# Mutating a minibinder against a DUF930 protein

The target is a DUF930 domain-containing protein from Hyphomicrobiales.

Target sequence: MEPNTRLEQICDFEAMKRIKQDTGKFADRAKSDITVRPQHKGHTLTVNGGAFRADGRWFELSFVCKGTPDHLHVTAFKYKIGKQIPQTKWSELGLWR

Starting minibinder sequence: MTFTEEELIFLNSASDLLDKVERGEATPSEKKFLFIAKAFAKKTGNKDLYEFFKELIKKVFKN

This is the structural model for those sequences.
């Protein structure tokens, strides 16, 4: 698996874990590239155009995530949940129920 | 927790399966992959991944 893809996956997973811990919502999908391309700088991933799915609804997600050099372990993570994404926009954003 | 690349492959496959489930396109046999994924996460000792697959199973088989 490509190293930047690995970092995106572990960071998306960390987001879902933190959302469950902080809100009680089980986020079952997270995507980091919905509206704005994720920015990779070394081992830090910045996402300003991401989304997560919980209970059949999608919400805007942004985060800053730092991984170890092998991109297999998250060492720092901070996130923000944004607005619910209207279902009328899901198709153009590549989102599914 | 530290992931292995194999664990990330299981995670990606589970995400693809969940998309099929939400579209109504997943067979019962395909849904059973989640039990294989959970057993794998238990074997590797990745507790966060194990709990995630456990919650996915609850969602997929209780809906």
């Amino acid at each position: 698996m490509e190293p930047n893809t690995r970092l995106e996956q572990i960071c998306d997973f960390e987001a879902m874990k933190r959302i469950k811990q902080d809100t009680g919502k089980f986020a079952d999908r997270a995507k980091s590239d919905i509206t704005v391309r994720p920015q990779h700088k070394g081992h830090t991933l910045t996402v300003n155009g991401g989304a997560f799915r919980a209970d059949g609804r999608w919400f805007e997600l942004s985060f800053v995530c730092k991984g170890t050099p092998d991109h297999l372990h998250v060492t720092a993570f901070k996130y923000k949940i944004g607005k619910q994404i209207p279902q009328t926009k899901w198709s153009e954003l590549g989102l599914w129920r | 927790m530290t992931f292995t690349e194999e664990e990330l492959i299981f995670l990606n496959s589970a995400s693809d399966l969940l998309d099929k489930v939400e579209r109504g396109e997943a067979t019962p046999s395909e849904k059973k992959f989640l039990f294989i994924a959970k057993a794998f996460a238990k074997k590797t000792g990745n507790k966060d991944l194990y709990e995630f697959f456990k919650e996915l199973i609850k969602k997929v088989f209780k809906n």

Every structure and binding outcome described here comes from computation, not from experiment.

## Mutant 1: N12D

Asn12, in helix 1 of the binder, only grazes the target's Gln9. Changing it to aspartate is predicted to be harmless but brings no gain. Asp12 forms a hydrogen bond with Gln9, whose value may be offset by the cost of drawing a charged group out of water. The starting design remains the parent sequence.

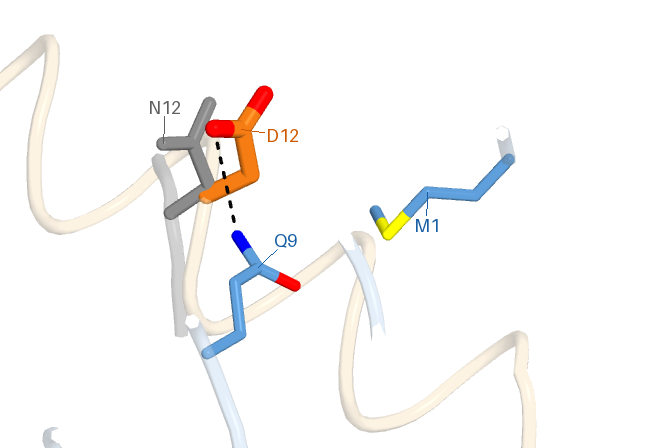
N12D near target Met1 and Gln9, with the old side chain in gray, the new one in orange and target residues in blue. In every panel, a dashed line is a polar contact in that particular model; the description keeps to bonds found in a majority of the models.

## Mutant 2: E55G

Glu55, in binder helix 3, rests against the target's Phe26. The glycine mutant comes out ahead in the prediction and becomes the parent sequence.

Gly55 hardly reaches Phe26, but contacts shift elsewhere. Binder Glu22 gains a salt bridge with target Arg29 and no longer sits near the like-charged target Asp28, while binder Glu5 moves its packing from target Arg6 to Leu72. Since glycine generally costs helix stability, the benefit probably lies in these indirect adjustments.

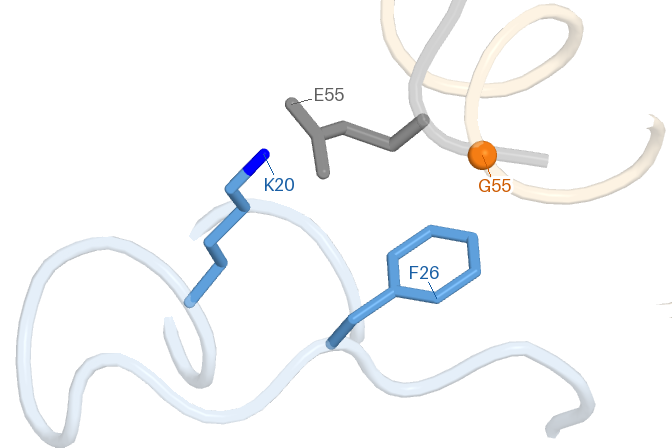
E55G, shown with target Lys20 and Phe26.

## Mutant 3: N12D

In the new parent sequence, binder Asn12 touches the target's Met1 and Gln9 and hydrogen-bonds to the latter. With aspartate here, predicted binding is about unchanged, and the mutation is not kept. Asp12 retains the hydrogen bond and the Met1 contact, so the charge seems to add little to what the amide offers.

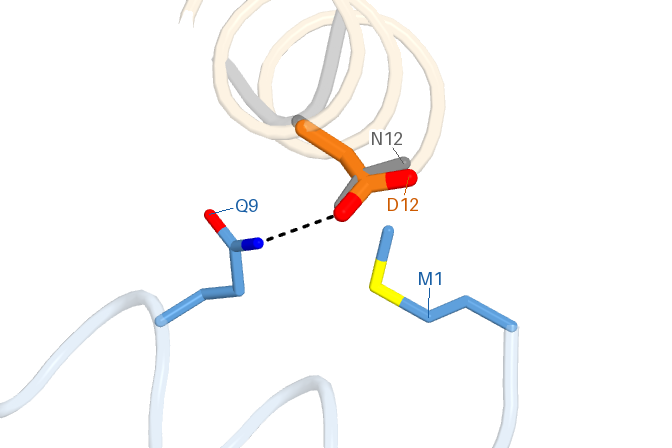
N12D in the E55G background, beside target Met1 and Gln9.

## Mutant 4: E5D

Glu5, early in binder helix 1, lies against the target's Leu72. Shortening it by one methylene group is predicted to be harmful. Asp5 makes a salt bridge with target Arg6 but gives up Leu72. The longer side chain probably supplies reach and packing that charge alone cannot replace.

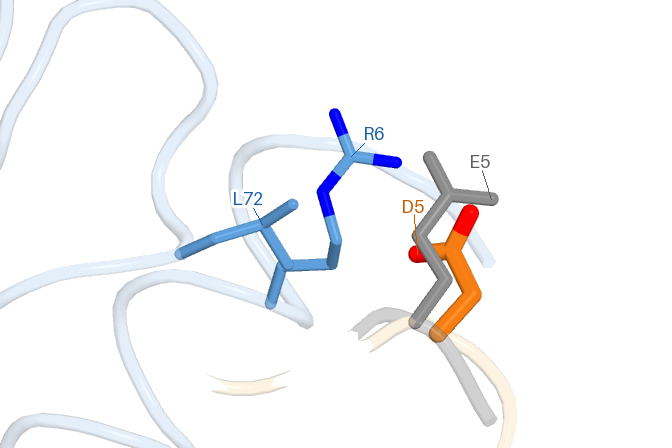
E5D with target Arg6 and Leu72.

## Mutant 5: L56E

Leu56, in binder helix 3, contacts the target's Phe26 and Asp28. The glutamate mutant is predicted to bind more weakly. Glu56 pairs with target Arg29, but binder Asp19 loses its own salt bridge to that arginine, and the new carboxylate sits close to Asp28. The mutation appears to trade one ion pair for another while adding repulsion and removing nonpolar contact.

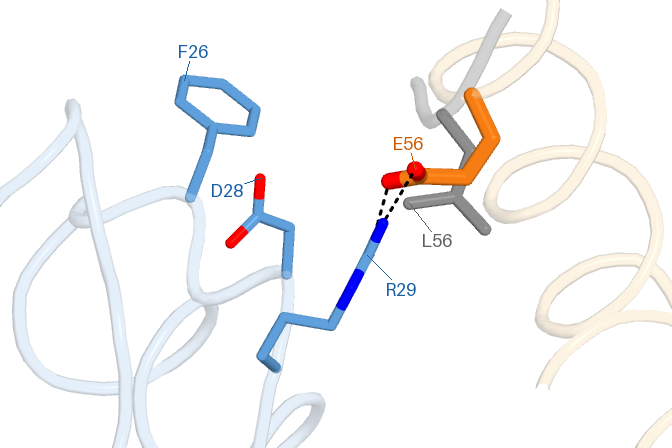
L56E among target Phe26, Asp28 and Arg29.

## Mutant 6: F52V

From binder helix 3, Phe52 nestles among the target's Phe13, Met16, Phe26 and Asp28. Valine puts the mutant far behind in the prediction. No reliable bound arrangement emerges, so its contacts cannot be described. A small branched side chain probably cannot cover this largely hydrophobic patch as a ring does.

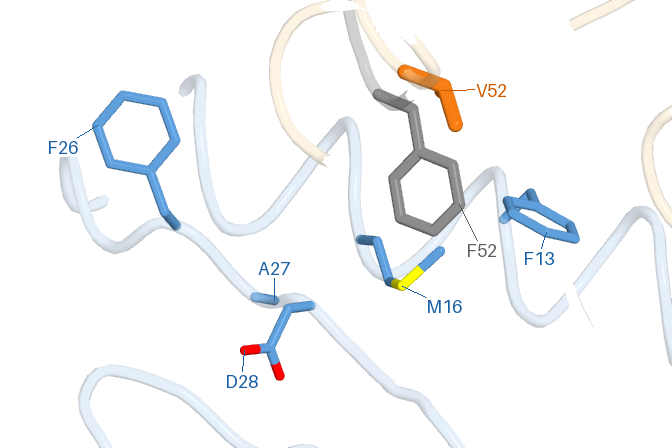
F52V with target Phe13, Met16, Phe26, Ala27 and Asp28.

## Mutant 7: F3L

Phe3, in the binder's N-terminal loop, lays its ring against the target's Ile10 and Phe13, and its backbone hydrogen-bonds to that of target Leu72. The leucine mutant is predicted to bind much worse. Leu3 keeps the backbone bond and Ile10 but loses Phe13, and binder Leu8 also slips off Ile10. Hydrophobicity alone seems insufficient without the size and flat shape of the ring.

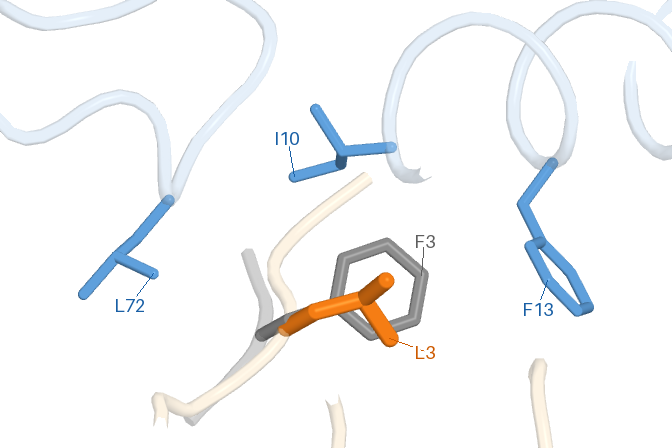
F3L beside target Ile10, Phe13 and Leu72.

## Mutant 8: K59Y

Lys59, in binder helix 3, leans on the target's Asp28 and forms a salt bridge with it, while lying near the positive target Arg53. Tyrosine here is predicted to destabilize the complex greatly. Tyr59 touches Arg53 and hydrogen-bonds both to it and to the backbone of target Arg97. These contacts apparently cannot make up for the lost ion pair.

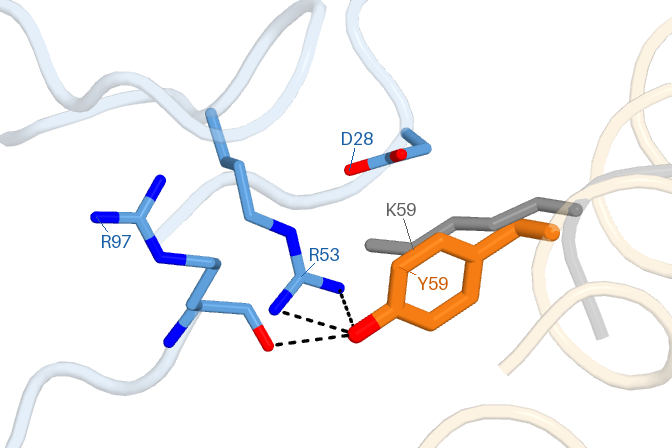
K59Y with target Asp28, Arg53 and Arg97.

## Mutant 9: L8Q

Leu8, in binder helix 1, sits against the target's Met1, Arg6 and Ile10. With glutamine, the design comes out behind in the prediction. Gln8 keeps Arg6 and Ile10 and adds hydrogen bonds to target Gln9 and the backbone of target His71. However, it loses Met1, and binder Asn12 loses its bond to Gln9. The new bonds probably fail to repay the cost of placing an amide in a site suited to a nonpolar group.

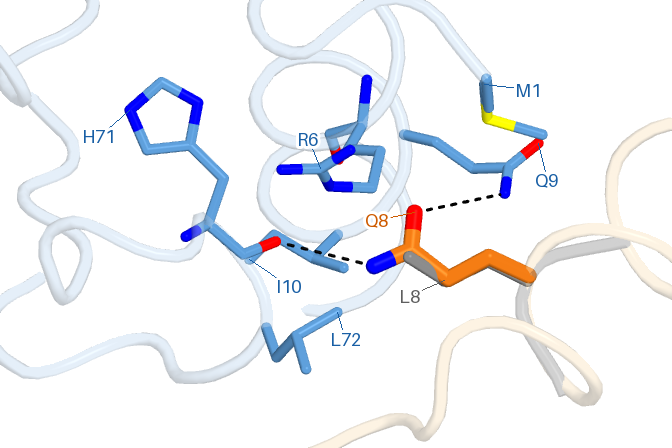
L8Q among target Met1, Arg6, Gln9, Ile10, His71 and Leu72.

## Mutant 10: L18W

In the parent sequence, Leu18 of helix 1 touches the target's Arg29. Tryptophan is predicted to be very harmful. Trp18 instead contacts and hydrogen-bonds to target Asp28, and binder Glu22 loses a salt bridge with target Arg53. The bulky indole likely disturbs the surrounding network of charges.

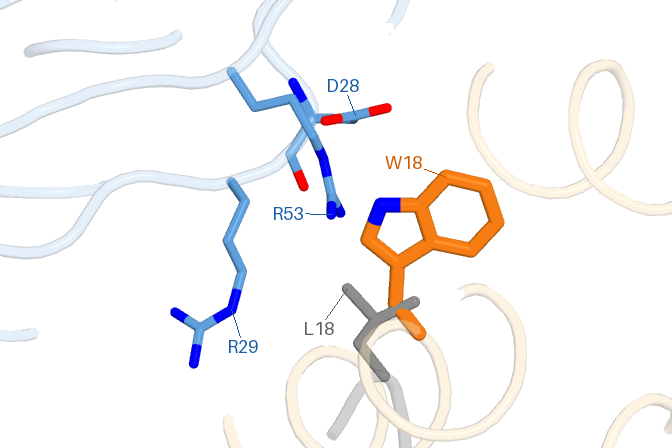
L18W near target Asp28, Arg29 and Arg53.

## Mutant 11: L56Y

Tyrosine now replaces binder Leu56, the neighbor of target Phe26 and Asp28. This mutant is predicted to bind far more weakly. Tyr56 touches the same residues, so its own contacts do not explain the result. Elsewhere, binder Met1, Asn12 and Leu18 lose interactions with target His73, Gln9 and Arg29, respectively, suggesting that the larger ring shifts how the binder sits.

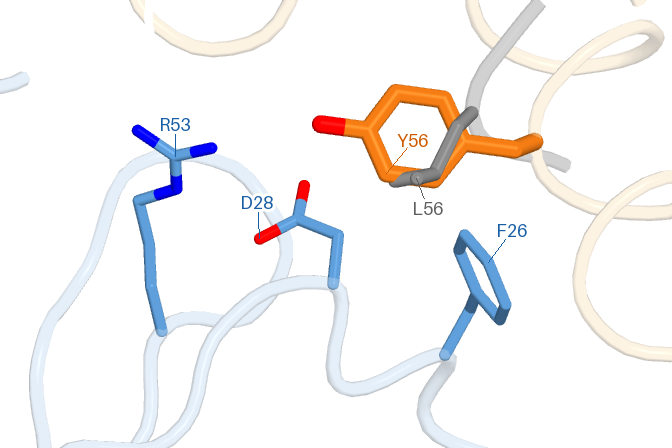
L56Y with target Phe26, Asp28 and Arg53.

## Mutant 12: K59L

Leucine takes the place of binder Lys59, which pairs with target Asp28 close to target Arg53. The mutant falls far behind in the prediction, and its placement on the target is uncertain. Like tyrosine, leucine removes the positive charge, suggesting that attraction to Asp28 matters more than any repulsion from Arg53.

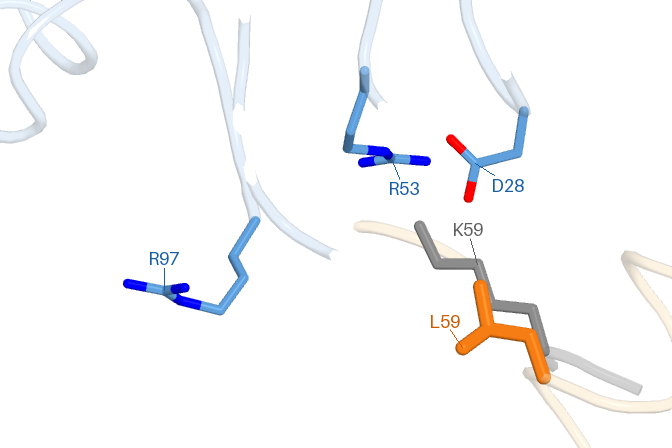
K59L laid onto the parent's pose, with target Asp28, Arg53 and Arg97.

## Mutant 13: L11V

Leu11, in binder helix 1, meets the ring of the target's Phe13. A change to valine is predicted to destabilize the complex substantially. Val11 merely brushes target Gln9, and neither it nor binder Asp48 still contacts Phe13. Valine is probably too short to reach the ring, and its beta branch is also less suited to a helix.

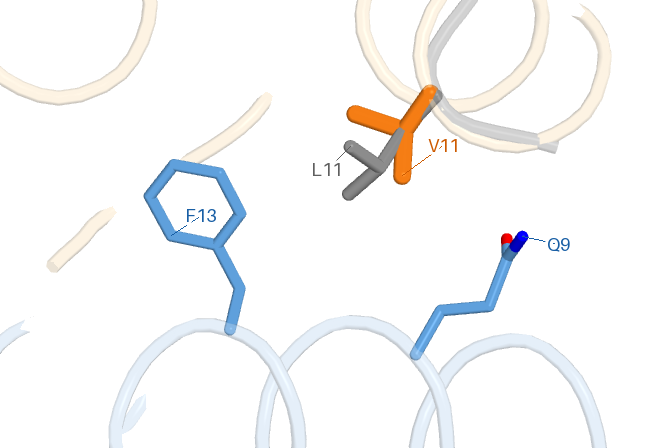
L11V beside target Gln9 and Phe13.

## Mutant 14: F52Y

This mutation adds a hydroxyl to binder Phe52, the ring surrounded by target Phe13, Met16, Phe26 and Asp28. The mutant is predicted to bind more tightly, and E55G+F52Y becomes the parent sequence.

Tyr52 preserves all of that packing and adds a hydrogen bond to the backbone of Asp28. Binder Ser15 also gains hydrogen bonding to target Arg29, although binder Leu56 leaves Phe26. The likely advantage is that a polar contact is added without sacrificing the aromatic surface that valine lacks.

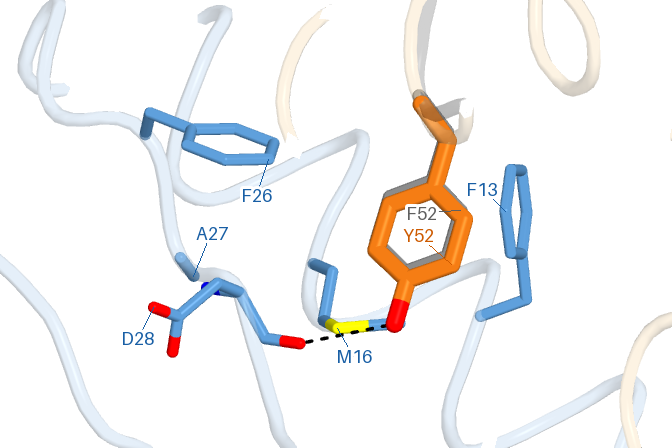
F52Y among target Phe13, Met16, Phe26, Ala27 and Asp28.

## Mutant 15: T2R

Thr2, in the binder's N-terminal loop, touches and hydrogen-bonds to the target's His73. The arginine mutant comes out about level in the prediction, so threonine stays. Arg2 still lies against His73, but neither it nor the backbone of binder Met1 hydrogen-bonds to that residue. Those bonds may contribute little, or renewed contact between binder Leu56 and target Phe26 may compensate.

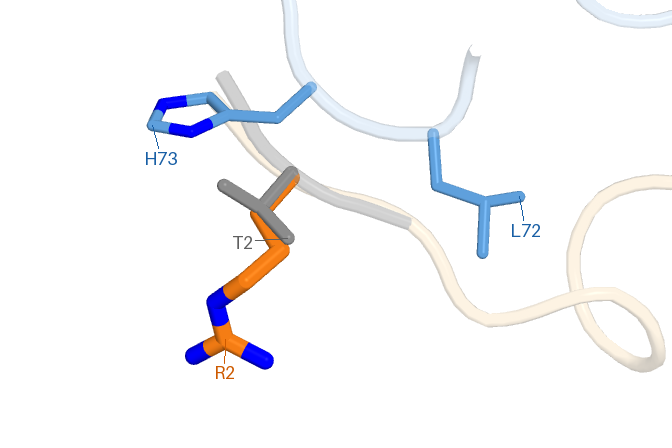
T2R with target Leu72 and His73.

## Mutant 16: F3K

Lysine replaces binder Phe3, which covers target Ile10 and Phe13 and bonds to the backbone of target Leu72. The mutant is predicted to bind far worse. Lys3 finds no lasting partner, and binder Met1 loses its hold on target Phe13, His73 and Val74. A charge at this hydrophobic site seems to release the binder's N-terminal loop.

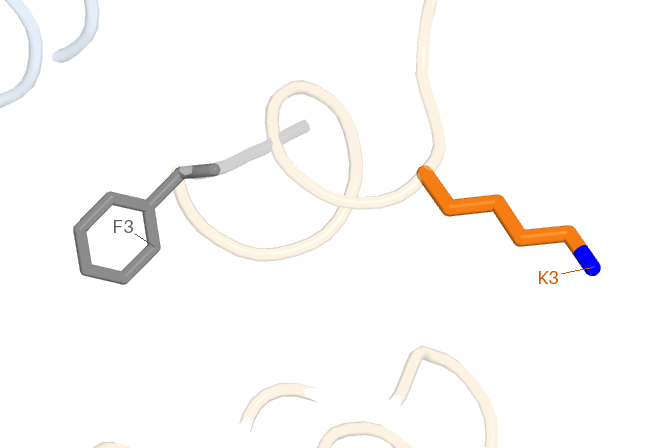
F3K, with the parent binder laid onto the mutant's pose and no target residue near enough to draw.

## Mutant 17: E51D

Glu51, in binder helix 3, has no persistent contact with the target. Aspartate is predicted to be harmless, with no advantage, and the parent sequence is retained. Asp51 is likewise out of contact, which probably explains why this charge-preserving mutation matters so little.

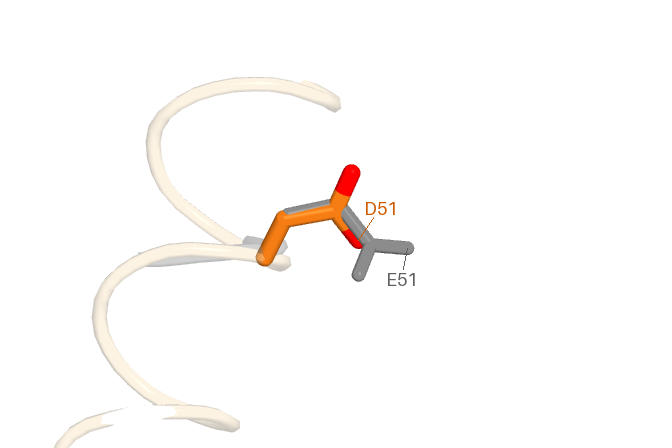
E51D, with no target residue close enough to be shown.

## Mutant 18: F3R

Arginine is substituted for binder Phe3, removing the ring that lies on target Ile10 and Phe13. The mutation is predicted to be severely harmful, and the model settles on no trustworthy binding geometry. Together with the leucine and lysine mutants, this suggests that the site needs a nonpolar aromatic ring, for which a flat but charged guanidinium group is a poor substitute.

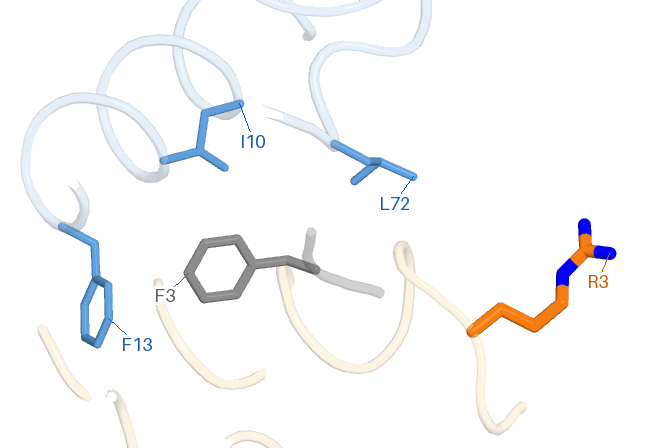
F3R laid onto the parent's pose, with target Ile10, Phe13 and Leu72.

## The resulting design

The best design is E55G+F52Y. It is predicted to bind far better than the starting sequence, and its interface is modelled with confidence.

Final sequence: MTFTEEELIFLNSASDLLDKVERGEATPSEKKFLFIAKAFAKKTGNKDLYEYFKGLIKKVFKN

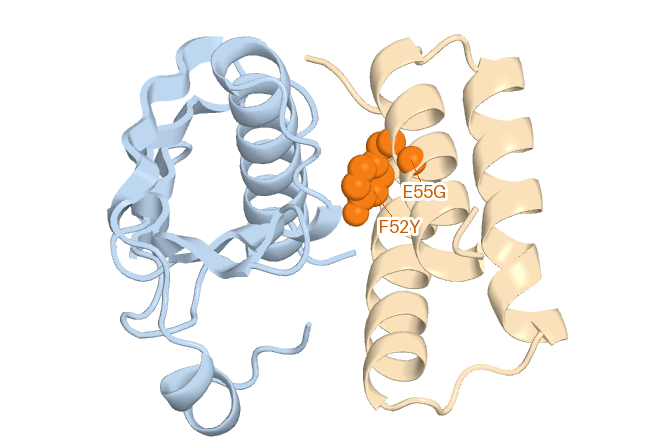
The final complex, with the target in pale blue, the binder in pale orange and the E55G+F52Y changes as orange spheres.

## What this target wants from a binder

The predictions favor well-fitted hydrophobic side chains around the target's Ile10, Phe13, Met16 and Phe26. On the binder, that means phenylalanine at position 3, leucines at 8 and 11, and an aromatic ring at 52, preferably tyrosine, which also bonds to the backbone of target Asp28. Backbone hydrogen bonds tie the binder's N-terminal loop to target Leu72 through Val74.

Around the target's Asp28, Arg29 and Arg53, the predictions favor complementary charges. Binder Lys59 pairs with Asp28, while binder Asp19 and Glu22, neither tested by mutation, engage the arginines. Binder position 5 prefers glutamate to aspartate, and position 55 prefers glycine to glutamate, probably for indirect reasons. Positions 2, 12 and 51 tolerate the mutations tried.

The predictions disfavor shrinking the binder's side chains at 3, 11 or 52, placing charged residues at 3 or 56 or a polar one at 8, introducing bulky rings at 18 or 56, and removing the positive charge at 59. A new hydrogen bond or salt bridge is most promising when the existing packing and ion pairs survive alongside it.